Fitting a minibinder to YybR

A surface that mixes charged and greasy side chains poses a double problem: a binder must cover the nonpolar patches without stranding a charge away from water or a partner. Our site, on the putative HTH-type transcriptional regulator YybR from Lactobacillales, spreads such a mixture over helices, strands and loops.

Target sequence: MVRKIYDCANGCPVETTLQVISGKWKCVILFHLLNNKICRFGELEKLMPGCSRRMLALQLKELELDKIIHKDIYSIMPPITEYTLTELGRTLEPVVVEMNRWGNKYNQILFKNGNELPVDK

Starting minibinder, 92 residues: DKKLMRMIEKVAGKHLKMLKKKVSEKQYKKGVKVVKKMLKVALEPNFAELSMEMILEFADENPDPESEAVLFMLLDVSDIIQLIKKQYKASQ

Co-folded model of the target and the binder:
């Protein structure tokens, strides 16, 4: 997997950010790692019941390849692993926190409108 | 180097043997193919990154649920090779 730098003439740094955090579950994983500091694979599964085991493993592997998280291996047999944020990964905290804050505001809008989006102004 | 490679091949072989009991012959053969690729680069300094790319490629090419056991075996083999290399280095 090759990552690109979007810093050319008309590039948008948001594209750089999306390259790293795109995917349905990556920011949710990061949110839980910010809150819990360390998570085992099974703990993330419980926190994210809508995420299949396969998808969780792949999202974690991509974050690991991008140096956003670190995987600690404590045992070979059976494998016991823990996930933590790297120093680089922790710099995403303001982004993840704001995504959560906006999501909460959006949920309030849906609740006020009977789970329908506002039609007009 | 030769001793390290024998240790790695032994552990990879154990994982393949266990996989053979859990999956179809077709899926087993897919796992063997990827493990052989991993073994060819096992001693490279960038093995972790190379093996991760192999695993992601396998996952993209094999999205069906029946490939799940192979996928997790590949993740385990990559992790164990990295651990064996780390422990061997520390003992030198």
């Amino acid at each position: 997997m090759v990552r690109k730098i979007y810093d050319c003439a008309n590039g948008c740094p948001v594209e750089t950010t999306l390259q790293v955090i795109s995917g349905k579950w990556k920011c949710v994983i990061l949110f839980h790692l910010l809150n819990n500091k360390i998570c085992r694979f099974g703990e993330l599964e419980k926190l994210m019941p809508g995420c299949s085991r396969r998808m969780l493993a792949l999202q974690l592997k991509e974050l690991e390849l991008d140096k956003i998280i670190h995987k600690d291996i404590y045992s070979i047999m059976p494998p016991i692993t823990e996930y933590t944020l790297t120093e680089l990964g922790r710099t995403l905290e303001p982004v993840v926190v704001e995504m959560n804050r906006w999501g909460n505001k959006y949920n309030q809008i849906l609740f006020k409108n009977g789970n329908e989006l506002p039609v007009d102004k | 180097d030769k001793k390290l490679m024998r240790m790695i091949e032994k552990v990879a072989g154990k994982h393949l043997k266990m996989l053979k009991k859990k999956v179809s012959e077709k899926q087993y053969k897919k796992g063997v193919k990827v493990v052989k690729k991993m073994l060819k680069v096992a001693l490279e300094p960038n093995f972790a990154e190379l093996s991760m790319e192999m695993i992601l490629e396998f996952a993209d090419e094999n999205p069906d649920p029946e490939s799940e056991a192979v996928l997790f075996m590949l993740l385990d083999v990559s992790d164990i090779i990295q651990l064996i290399k780390k422990q061997y280095k520390a003992s030198q």

Every structure here, like every gain, loss or tie, is a computational estimate rather than a measurement. Each mutant is compared with the parent sequence, meaning the best design so far.

1. E49W replaces a helix 3 glutamate that lies against target Leu65 and forms a salt bridge with Lys67. Modelled in complex with the target, the mutant is seemingly no different as a binder, and the parent sequence stays. Tryptophan touches target Met1 and Leu65, so added packing may offset the lost charge pair.

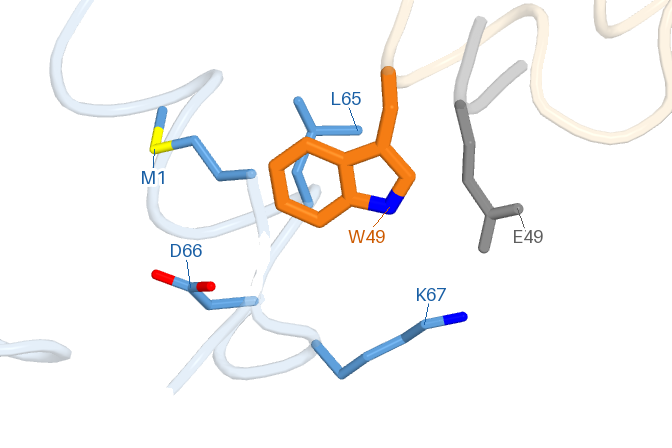
E49W beside Met1, Leu65, Asp66 and Lys67, with these target residues blue, the old side chain gray and the new one orange. Dashes in these pictures mark polar contacts in a single prediction; the text counts only contacts that most of the models share.

2. E68D shortens a helix 4 glutamate that only grazes target Arg53 and Arg54. The mutant is predicted to gain affinity and becomes the parent sequence. Aspartate forms a salt bridge with target Arg54, probably because the shorter side chain places the same charge more suitably.

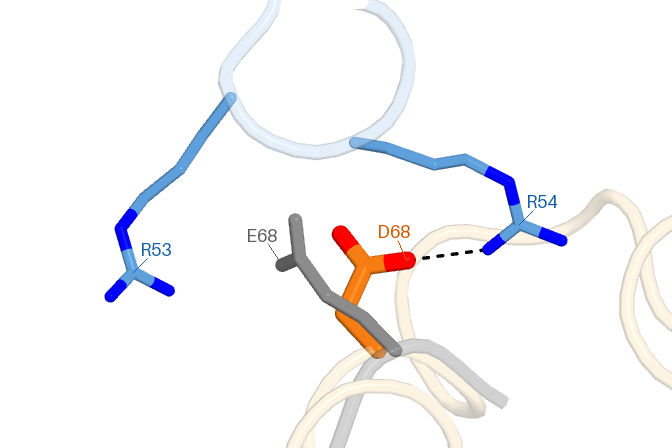
E68D with target Arg53 and Arg54.

3. I80S exchanges a helix 4 isoleucine, resting on target Ile76, for a small polar residue. Were the binder to take it on, predicted binding would improve, so it is carried forward. Serine still touches Ile76 and hydrogen-bonds to its backbone, plausibly satisfying an exposed polar group in that loop. Binder Val11, Met52 and Leu56 also gain contacts.

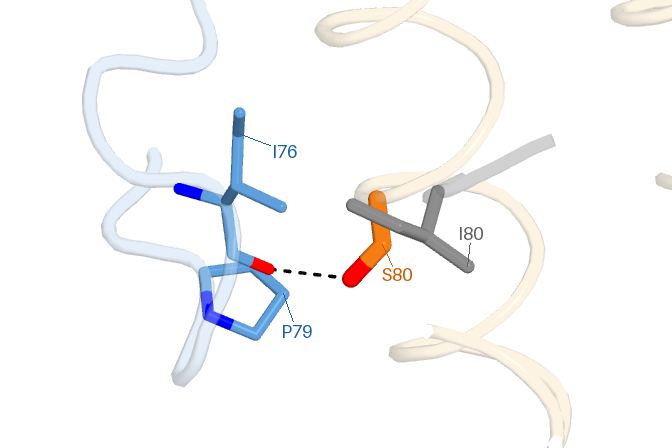
I80S with target Ile76 and Pro79.

4. E49Y puts tyrosine in place of the glutamate that meets target Leu65 and Lys67. In the modelled complex, this appears a weaker binder and is set aside. Tyrosine reaches target Met1 but, unlike tryptophan, gives up Leu65 along with the salt bridge, which may explain the difference. Some distant packing also disappears.

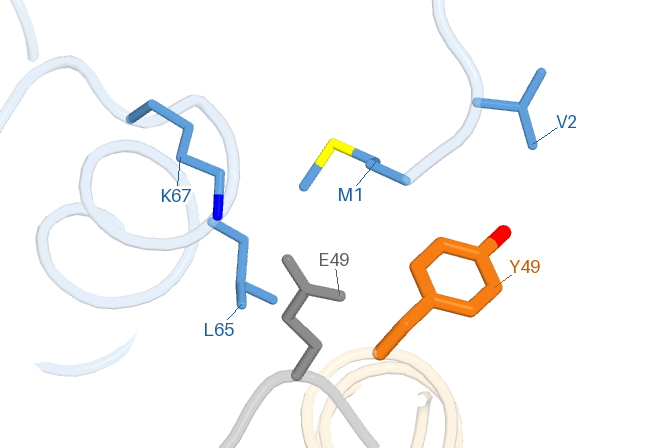
E49Y with target Met1, Val2, Leu65 and Lys67.

5. D68Q substitutes a neutral amide for the aspartate paired with target Arg54. The mutant is expected to lose much of its affinity and is dropped. It cannot be placed reliably on the target, so its contacts are unknown, though the missing charge is a plausible cause.

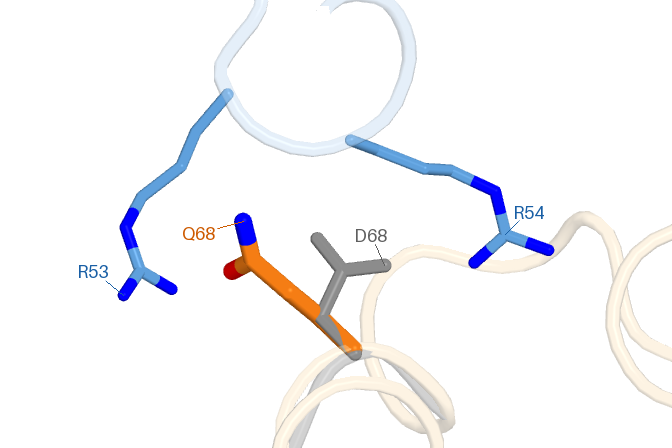
D68Q laid onto the parent's pose, with target Arg53 and Arg54.

6. D76T alters a helix 4 aspartate that sits against target Pro79. Adopting it would bring a large computed loss of binding, so aspartate stays. Threonine finds no lasting partner, and binder Val11, Leu56 and Asp79 lose contacts, suggesting a disturbance that spreads across the interface.

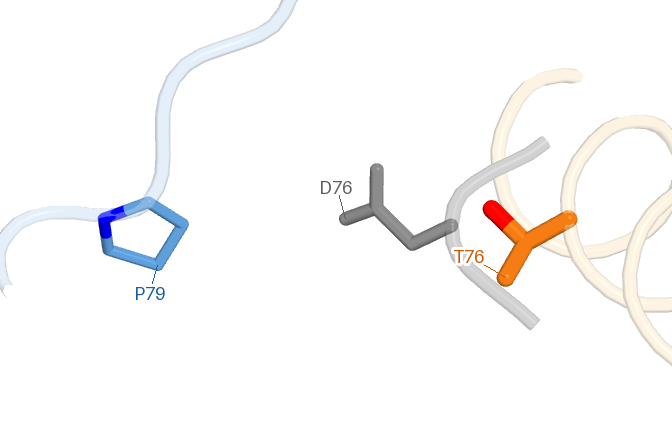
D76T with target Pro79.

7. L75F enlarges a helix 4 leucine that leans on target Lys61. The modelled mutant is seemingly a far weaker binder and is discarded. Phenylalanine touches target Ala57 as well as Lys61, but binder Phe72 leaves target Phe41. The added ring may crowd its neighbor a helical turn away.

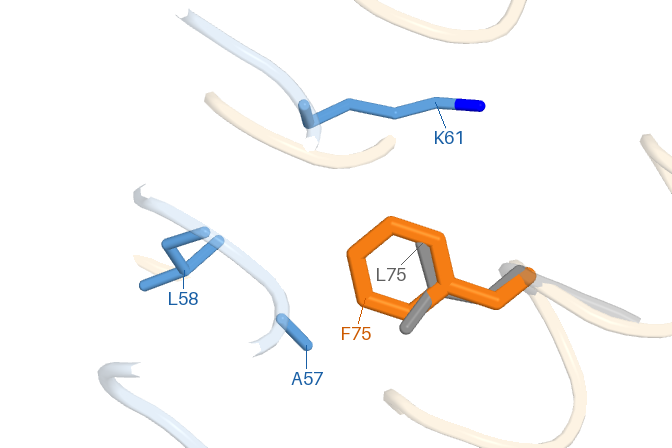
L75F with target Ala57, Leu58 and Lys61.

8. N46D adds a charge at a binder loop position with no consistent target contact. Affinity is predicted to fall, and asparagine stays. Aspartate has no partner either, yet binder Val11, Asp76 and Asp79 lose packing. The local contacts do not explain this.

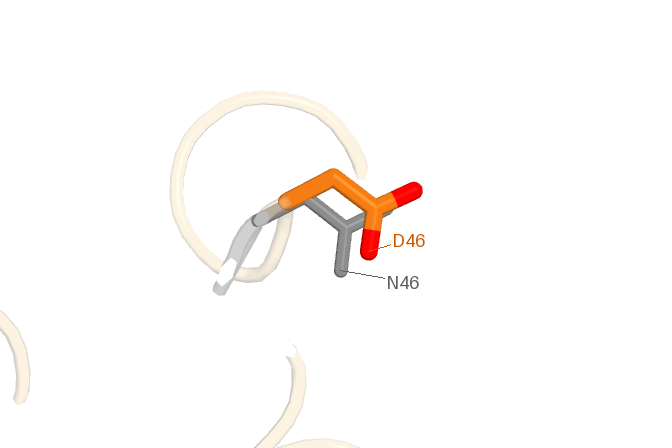
N46D, with no target residue near enough to draw.

9. D79Q neutralizes a helix 4 aspartate that forms a salt bridge with target Lys71 and touches Ile73 and Pro79. Were the binder to accept it, predicted binding would drop sharply, so it is left out. No trustworthy pose emerges, and we can only infer that the charge pair helps anchor this helix.

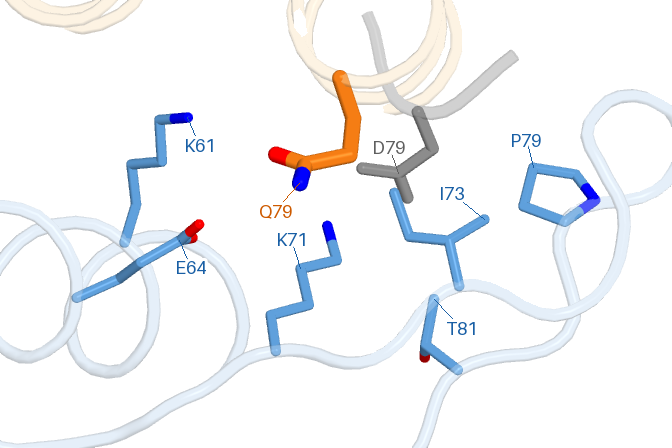
D79Q with target residues including Lys71, Ile73 and Pro79.

10. N62R replaces a loop asparagine that has a backbone hydrogen bond with target Arg54. Modelled with the target, the mutant looks much weaker and is not kept. The bond vanishes and other packing is lost, although binder Pro63 now meets Arg54. Repulsion between the arginines is a likely reason.

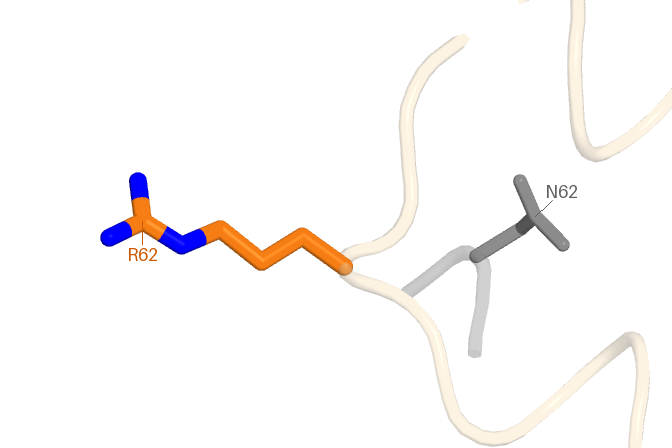
N62R, with the old binder laid onto the new pose and no target residue near enough to draw.

11. K14R changes a helix 1 lysine lying against target Met77. The mutant is computed to lose affinity, so lysine remains. Arginine preserves both the charge and the contact, leaving no evident explanation.

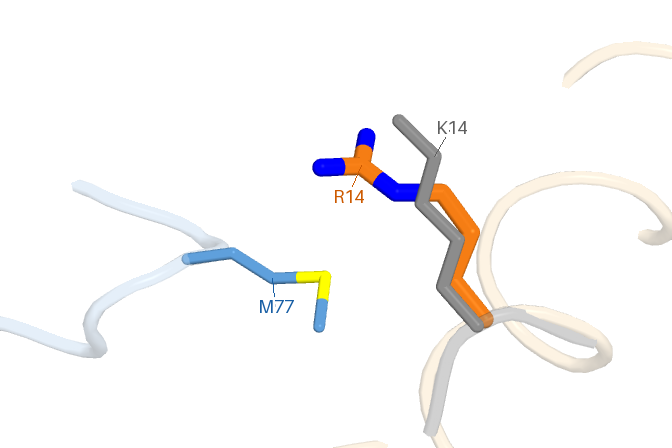
K14R with target Met77.

12. L75K puts a positive charge where leucine meets target Lys61. The expected result is a severe loss of binding, and the parent sequence stands. The new lysine merely brushes target Tyr83, while binder Ile55 picks up Lys61. Taken with L75F, this suggests a need for a nonpolar side chain of moderate size.

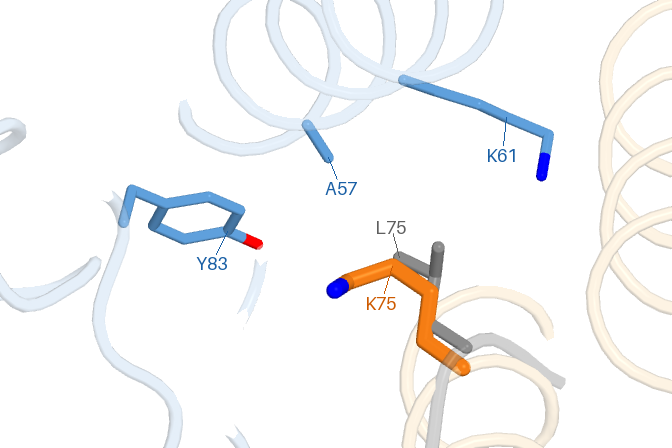
L75K with target Ala57, Lys61 and Tyr83.

13. A59E/Q87L changes a helix 3 alanine, which touches target Leu58 and has a backbone hydrogen bond with Arg54, and a helix 4 glutamine that skims target Ile76. The modelled double mutant seems weaker and is set aside. Glutamate keeps Leu58 and trades the backbone bond for a salt bridge to Arg54, while leucine settles on Ile76. These attractive contacts do not explain the loss, and neither mutation can be blamed alone.

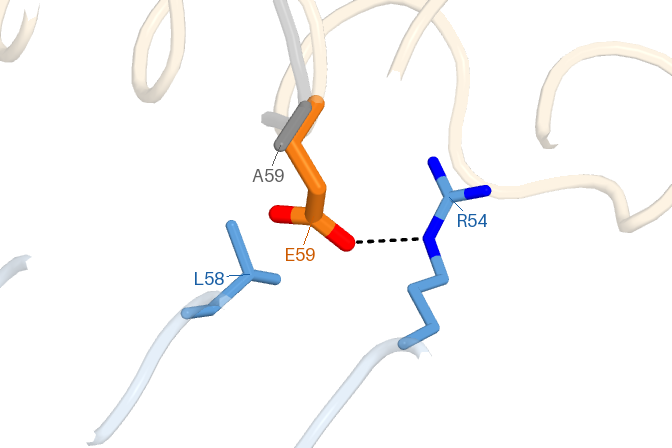
A59E with target Arg54 and Leu58.

14. E53H replaces a helix 3 glutamate hydrogen-bonded to the backbone of target Met1. The mutant is predicted to gain affinity and becomes the parent sequence. Histidine retains that bond and adds packing on target Leu65, which may outweigh the packing lost between binder Asp79 and target Lys71.

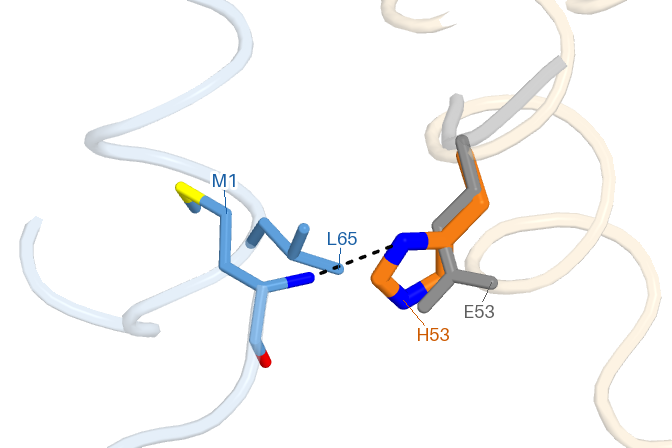
E53H with target Met1 and Leu65.

15. M52Y/D68Y replaces both a helix 3 methionine, lying across target Lys61, Glu64 and Leu65, and the aspartate paired with target Arg54. Were the binder to take on both, computed binding would fall steeply, so neither is kept. Binder Tyr52 meets target Lys61, Glu62 and Leu65, but its neighbors His53 and Leu56 lose packing. Binder Tyr68 touches Arg54 without a salt bridge. Crowding, lost charge or both could be responsible.

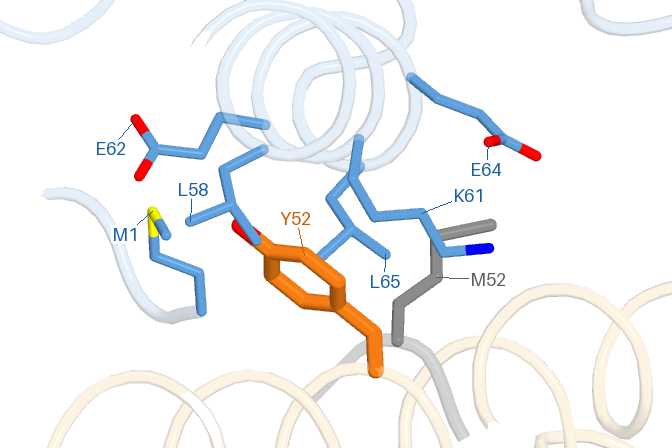
M52Y with target residues including Lys61, Glu62, Glu64 and Leu65.

16. M52G/N62E removes that same methionine side chain and puts an acid at the loop position whose backbone bond involves target Arg54. In the modelled complex, the mutant is seemingly a stronger binder, and both mutations are retained. Glycine hardly reaches the target, and glutamate preserves the backbone bond. Binder Glu49 pairs with target Lys67, and binder Leu56 reaches target Leu65. Less bulk may let helix 3 settle, and negative charge may suit the nearby arginine, but the effects cannot be separated.

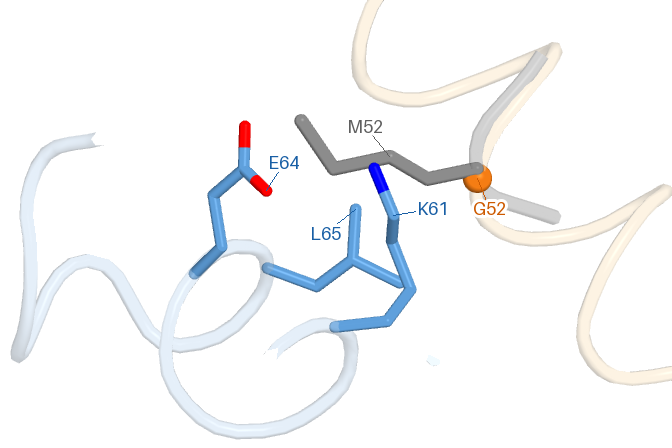
M52G with target Lys61, Glu64 and Leu65.

17. P63Q replaces a loop proline in glancing contact with target Arg54. The mutant is expected to keep about the affinity of the parent sequence, which stays unchanged. Glutamine is equally peripheral, suggesting that neither side chain contributes much.

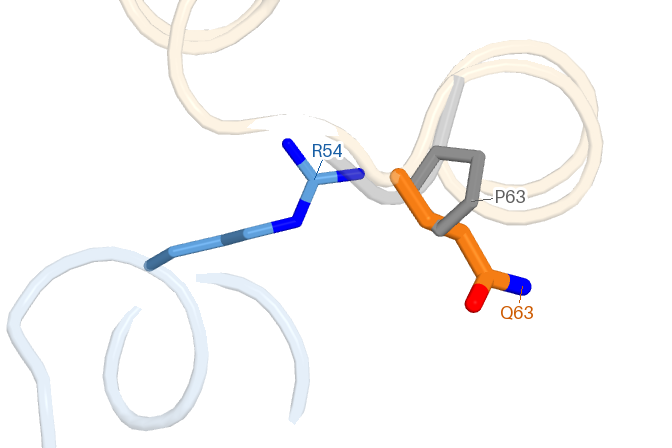
P63Q with target Arg54.

The best design overall is mutant 16, which carries M52G/E53H/N62E/E68D/I80S. It is predicted to bind far better than the start, and its interface is modelled with confidence.

Final sequence: DKKLMRMIEKVAGKHLKMLKKKVSEKQYKKGVKVVKKMLKVALEPNFAELSGHMILEFADEEPDPESDAVLFMLLDVSDSIQLIKKQYKASQ

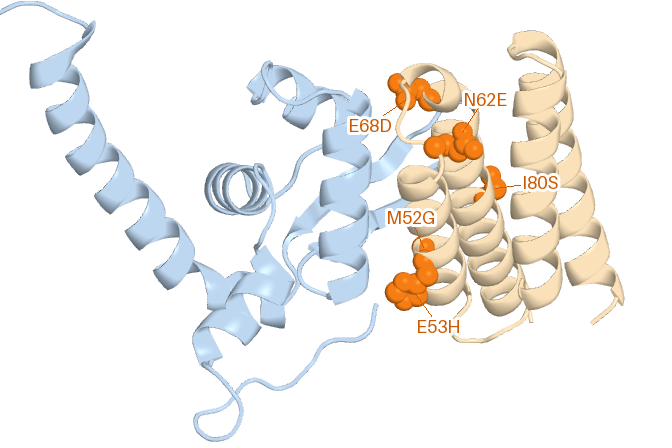
The final complex, with the target pale blue, the binder pale orange and the side chains that differ from the start as orange spheres.

What does YybR want from a binder? The predictions favor aspartates at binder positions 68 and 79, paired with target Arg54 and Lys71. Around that arginine, they favor backbone hydrogen bonds involving binder Ala59 and Glu62, with nonpolar packing from Leu71 and Phe72. Target Ile76 is covered by the binder's small, polar Ser80 and nonpolar Leu83, and target Met77 by binder His15 and Met18. On helix 3, His53 meets target Met1, Glu49 pairs with target Lys67 and Leu56 supplies packing, while Gly52 is supported only in company with Glu62.

The predictions disfavor neutralizing either paired aspartate, or placing arginine at binder position 62 or tyrosine at 49. They also favor leaving binder Leu75 and Asp76 alone, although neither is among the final model's main contacts. An added contact is best judged together with whatever it displaces.